# Mutating a nanobody against a VOC family protein

The target was a VOC family protein from Alphaproteobacteria.

Target sequence: MESARPHGIFVWNELNTRDIAGAKAFYAATLGWTFEAMPIEGGADYCIIRHGETRVGGIFVLDGPEFDGVPEHWFSYIAVDDVDARAATVAEAGGAVLRPAFDIAGVGRIAIIRDSRGAVSGWITPAM

Starting nanobody: DVQLVESGGGLVQPGGSLRLSCAASGFTFSIRIMGWFRQAPGKEREFIGGIYILLGYIYYAVSVKGRFTISRDNSKNTLYLQMNSLRPEDTAVYYCAALTMIPMKNGKRKMYWGQGTLVTVSS

Structure prediction before any mutation:
Amino acid sequence: MESARPHGIFVWNELNTRDIAGAKAFYAATLGWTFEAMPIEGGADYCIIRHGETRVGGIFVLDGPEFDGVPEHWFSYIAVDDVDARAATVAEAGGAVLRPAFDIAGVGRIAIIRDSRGAVSGWITPAM
Amino acid sequence: DVQLVESGGGLVQPGGSLRLSCAASGFTFSIRIMGWFRQAPGKEREFIGGIYILLGYIYYAVSVKGRFTISRDNSKNTLYLQMNSLRPEDTAVYYCAALTMIPMKNGKRKMYWGQGTLVTVSS
Repeated sequence: MESARPHGIFVWNELNTRDIAGAKAFYAATLGWTFEAMPIEGGADYCIIRHGETRVGGIFVLDGPEFDGVPEHWFSYIAVDDVDARAATVAEAGGAVLRPAFDIAGVGRIAIIRDSRGAVSGWITPAM
Repeated sequence: DVQLVESGGGLVQPGGSLRLSCAASGFTFSIRIMGWFRQAPGKEREFIGGIYILLGYIYYAVSVKGRFTISRDNSKNTLYLQMNSLRPEDTAVYYCAALTMIPMKNGKRKMYWGQGTLVTVSS
């Protein structure tokens, strides 16, 4: 049945940090956020950010020497109706596709896009 | 899976230059970092620099400051390492590496490695 497919709205935000414990303390004290650990194999847990019952984002840990020099940052995901079609318009609009669209089972289809001024975001067509 | 193939290693005199290439293939769509490591005889593998895809950001280890340059071919999933002003202590096997991960899922981080290419700096 037809349902509203999200397009042009922010749907997920990811904090990229070396200090998960410090980040948790900061945002709990300042914003009242709480956190839900999500175990992953071979690495630190992925952390879900909650405000009340709402999942508002996640925390990715910058762990390993390959992250030395990468700044602490937020990374946003924007829902789009058809990421393949939307990504195809990027070069003409002055941007770049840094990573072509790919499927993540159970999550959606994601591309990494740099806009005309250099800002980078993820575009996602969510899975049903 | 991701496959990485390095090329361009060889023998060079001190002060010389070499350009290494790394071609990535397979499931390259999930790469978050693509970069270079090296391992000299008897030493641990050392990160020397890479590109962080989420920011389009290129960064380097202090040990190669000002001498090495990383670039990427936008259309070919190929990473380059231009090495200038080479010194005998740069002698090592150079490895291309790719870190993959899938956000918002129980995906694990996985580092993929090439087979390595030998760079020898000798007078």

All structures and outcomes here were predicted rather than measured, so real binding may differ.

## Candidate 1: L55W

L55, in the binder's CDR2, rested against target P71 and H73. Set against the parent, here the starting nanobody, L55W was predicted to be inferior. The variant could not be placed confidently, but tryptophan may have been too bulky for this spot.

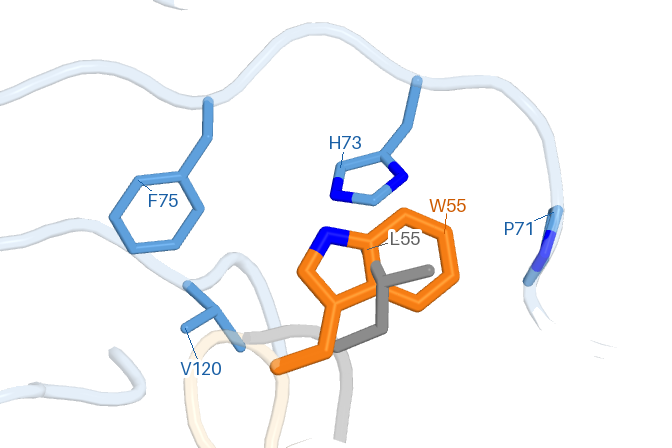
L55W beside target P71 and H73, with the old side chain gray, the new one orange and target residues blue. Each close-up shows one of several predicted models, with close polar atoms joined by dashes; some don't hold up in repeat predictions, and the text doesn't count them.

## Candidate 2: S30W/K108T

S30 in CDR1 grazed target F102, while K108 in CDR3 formed a salt bridge with target E41. The pair was likely detrimental to binding. No reliable complex emerged, and either the added bulk or the lost charge could have been responsible.

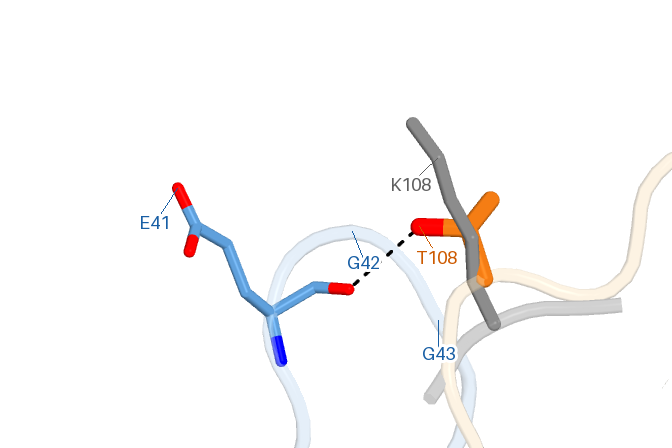
K108T with target E41, G42 and G43.

## Candidate 3: I33N

I33 in CDR1 lay against target E66 and F67. With I33N, predicted affinity sank far below the parent's. The new contacts were uncertain, but a polar amide was probably a poor substitute for hydrocarbon beside a phenyl ring.

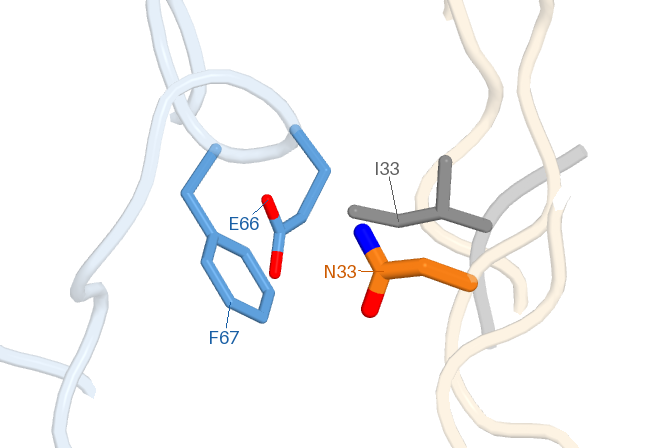
I33N with target E66 and F67.

## Candidate 4: R109V

R109 in CDR3 leaned on target F60 and hydrogen-bonded to the backbone of target V61. As for R109V, it hurt predicted binding badly. No dependable binding mode was found, though valine lacks arginine's reach and side-chain hydrogen-bond donors, which plausibly explains the loss.

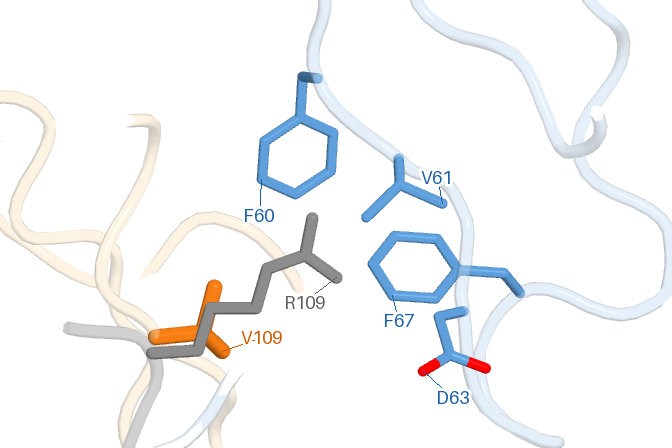
R109V overlaid on the parent's pose, near target F60, V61 and D63.

## Candidate 5: I53K/N106L

I53 in CDR2 lightly brushed target L98, R99, I112 and V120, and N106 in CDR3 contacted target M38. If I had to sum up the prediction, it'd be much worse. The complex was unresolved. Lysine may have been unwelcome among hydrophobic residues and an arginine, but neither mutation was tried alone.

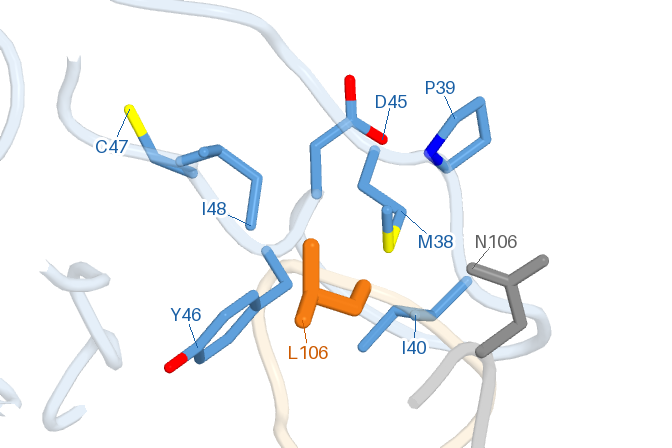
N106L overlaid on the parent's pose, near target M38 and I40.

## Candidate 6: L55N

This candidate replaced the CDR2 leucine lying on target P71 and H73 with asparagine. Here's the deal: it was predicted to bind far worse, with no trustworthy placement. Together with L55W, that suggested a preference for a moderately sized hydrophobic side chain.

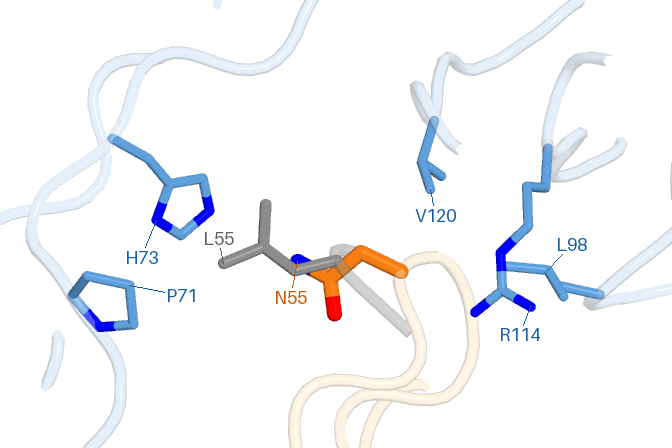
L55N overlaid on the parent's pose, near target P71 and H73.

## Candidate 7: G56D

G56 in CDR2 made only glancing contact with target L98 and V120. Compared with the parent, G56D showed far superior predicted binding. The aspartate settled against L98 and formed a salt bridge with target R114, while CDR1 contacts shifted, bringing binder F27 onto target F102. The new charge pair was the likeliest reason, and G56D became the parent.

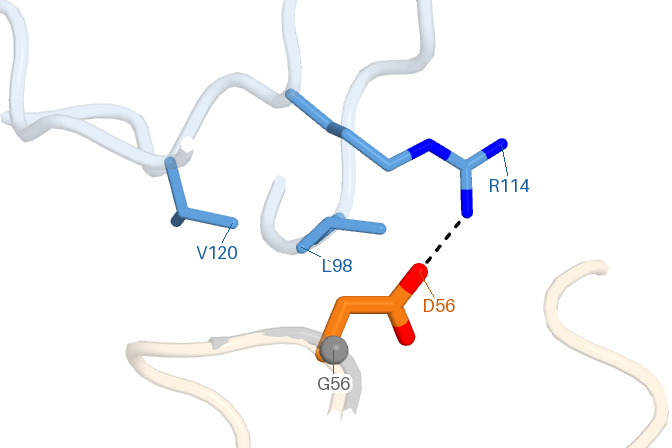
G56D with target L98, R114 and V120.

## Candidate 8: D56Y

The parent's D56 touched target L98 and paired with target R114. D56Y was predicted to be strongly detrimental. Tyrosine kept the L98 contact but lost the salt bridge, and CDR1 contacts with target R99 also fell away. This suggested that the charge mattered more than simply filling the space.

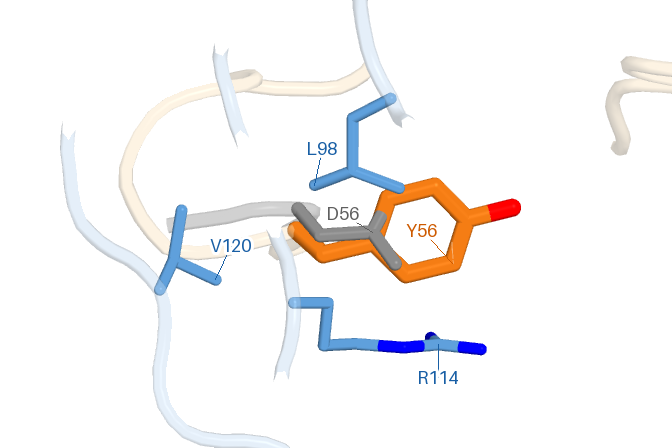
D56Y with target L98, R114 and V120.

## Candidate 9: L99Y

Binder L99, in CDR3, sat against target F67. With L99Y, expected affinity dropped far below that of the G56D parent. There was no convincing structure to inspect, but the larger, more rigid tyrosine may not have fitted beside F67.

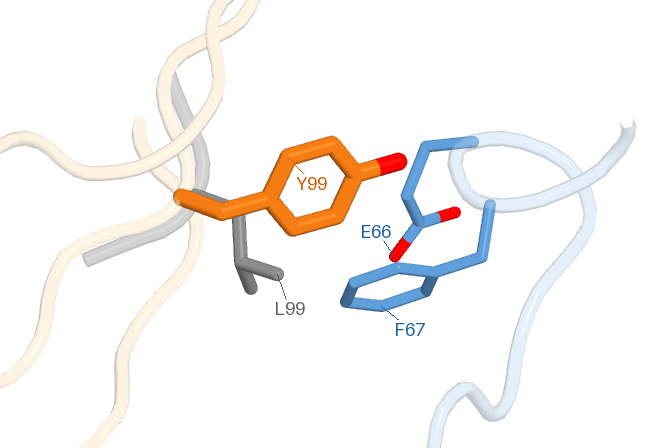
L99Y overlaid on the parent's pose, near target E66 and F67.

## Candidate 10: F29S/I31V

In CDR1, F29 contacted target R99, F102, I104 and I110, while I31 just reached R99. Taken together, F29S/I31V helped predicted binding. S29 touched I110 and hydrogen-bonded to its backbone, V31 still skimmed R99, and binder F27 moved from F102 to R99. The hydrogen bond may have contributed, although neither mutation can be credited separately. Both were carried forward with G56D.

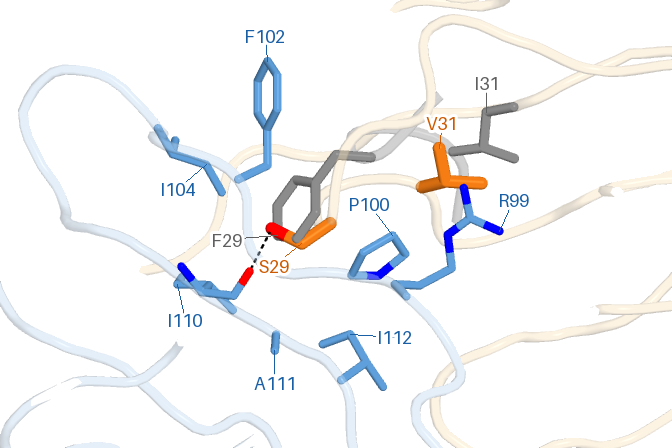
F29S/I31V with target R99, F102, I104 and I110.

## Candidate 11: K108V

In this parent, K108 of CDR3 lay against target E41 without a salt bridge. In a word, the prediction for K108V was neutral. Valine only grazed target I40, and small gains elsewhere came with the loss of binder F27's contact with target R99. The lysine seemed dispensable here, but the parent stayed unchanged.

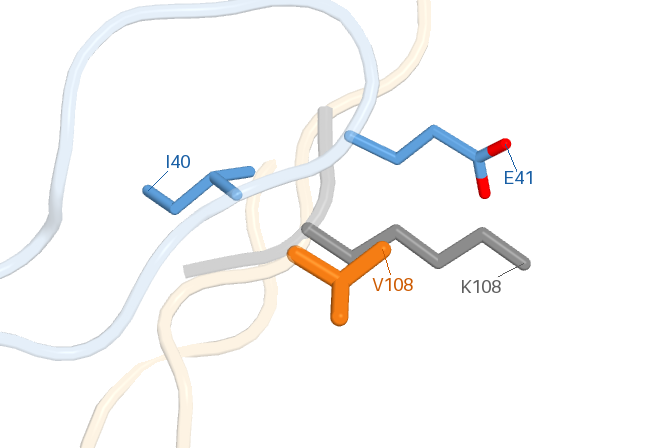
K108V with target I40 and E41.

## Candidate 12: M101V

M101 in CDR3 touched target F60 and F67. Here's how M101V came out: it was predicted to bind better. Valine kept only the F60 contact, while binder I53 gained contact with target I112 and binder R109 with F60. The shorter side chain may have let neighboring residues sit closer. This variant became the parent.

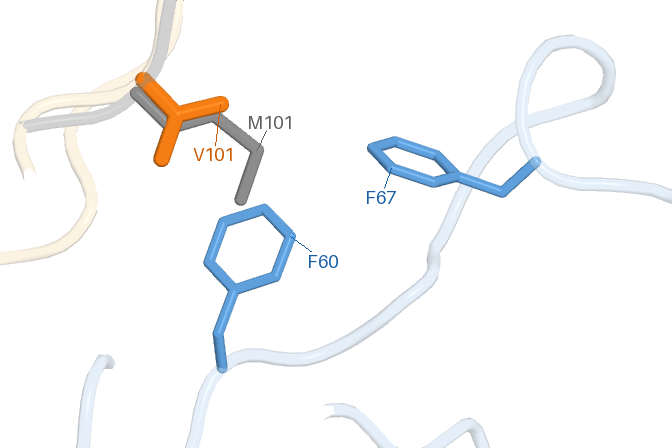
M101V with target F60 and F67.

## Candidate 13: R109I

Binder R109 now lay on target F60 and hydrogen-bonded to the target backbone at V61 and D63. Set against the parent, R109I gave inferior modelled binding. Isoleucine contacted target I40 and F60 and made a main-chain hydrogen bond with target E41, while binder R32 gained a salt bridge to target E14. These apparently did not make up for arginine's hydrogen bonds, consistent with R109V.

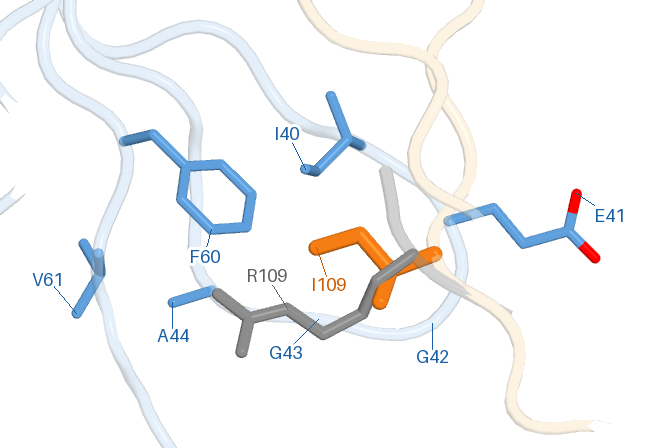
R109I with target I40, E41, F60 and V61.

## Candidate 14: Y52I/M111K

Y52 in CDR2 nestled among target F67, V70 and H73, hydrogen-bonding to the histidine, and M111 in CDR3 touched target E66. The pair was expected to be severely detrimental to binding. With no reliable complex, this candidate alone could not show which mutation was responsible.

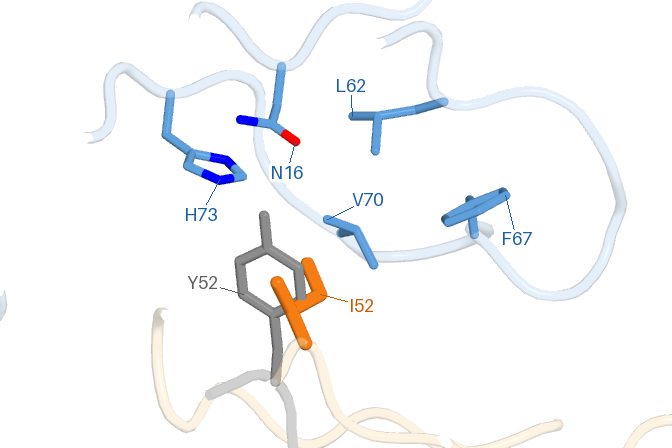
Y52I with target N16, F67, V70 and H73.

## Candidate 15: Y52I

Here M111 was retained, and only the tyrosine contacting target F67, V70 and H73 changed. Predicted affinity fell far below the parent's, again without a credible placement. Y52I was thus sufficient for a large loss, probably because isoleucine offers neither the ring nor the hydroxyl. The effect of M111K remained unknown.

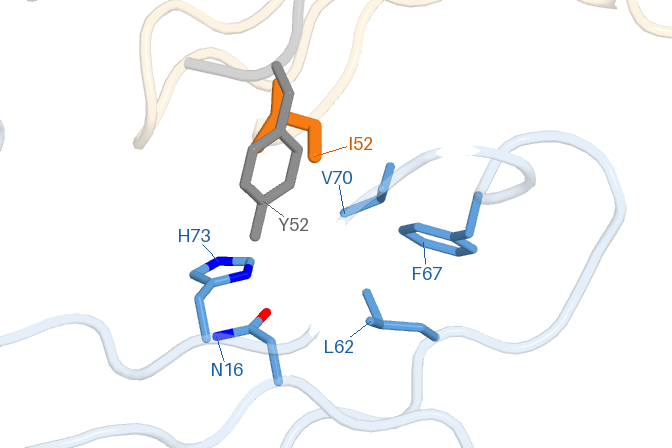
Y52I with target L62, F67, V70 and H73.

## Candidate 16: M104F

M104 in CDR3 contacted target W12, Y77, V107 and I124, and its backbone hydrogen-bonded to target E14. As for M104F, it left predicted binding about the same. Phenylalanine kept those hydrophobic contacts and added target I110, and its backbone bond switched to Y77. Losses at binder I53 and R109 may have offset any gain, and the mutation was not kept.

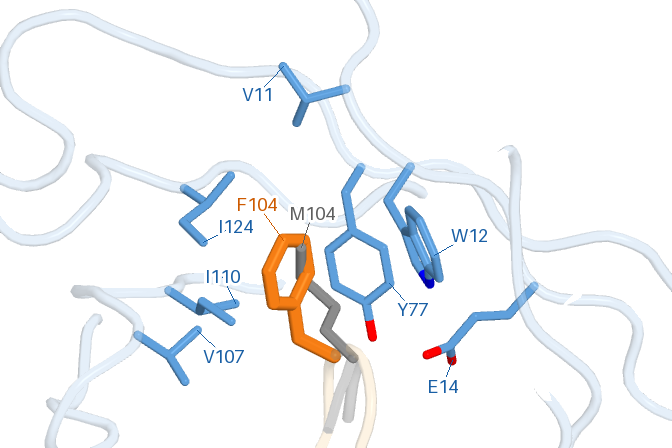
M104F with target W12, Y77, V107, I110 and I124.

## The best design and what the predictions favored

The best design was F29S/I31V/G56D/M101V, predicted to bind far better than the starting nanobody.

Final sequence: DVQLVESGGGLVQPGGSLRLSCAASGFTSSVRIMGWFRQAPGKEREFIGGIYILLDYIYYAVSVKGRFTISRDNSKNTLYLQMNSLRPEDTAVYYCAALTVIPMKNGKRKMYWGQGTLVTVSS

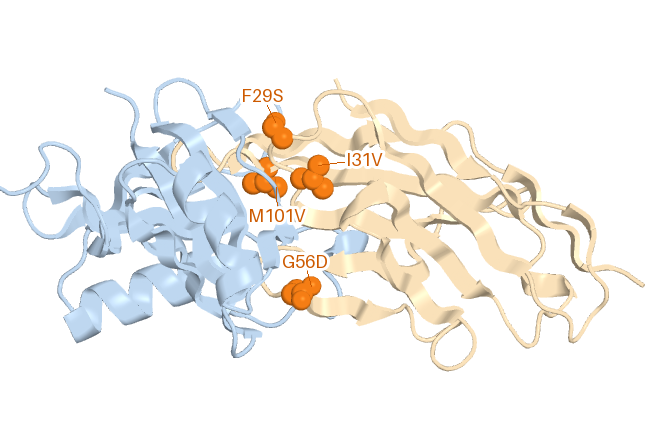
The whole final complex, with the target pale blue, the binder pale orange and side chains that differ from the start as orange spheres.

The predictions favored a close fit along the target's E66 to H73 stretch: aliphatic side chains at binder I33, L55 and L99, and a hydrogen-bonding aromatic at Y52. They also favored an acidic residue at binder position 56, facing target R114, and arginine at 109, reaching the target backbone at V61 and D63.

Smaller side chains were preferred at binder 101, where valine met target F60, and at 29 and 31, judged only as a pair. The hydrophobic patch around target W12 and Y77 accepted methionine or phenylalanine at binder 104, and binder 108 tolerated valine.

The changes to avoid, going by these predictions, were polar replacements at binder 33 or 55, bulky aromatics at 55, 56 or 99, and trading the hydrogen-bonding side chains at 52 or 109 for purely aliphatic ones.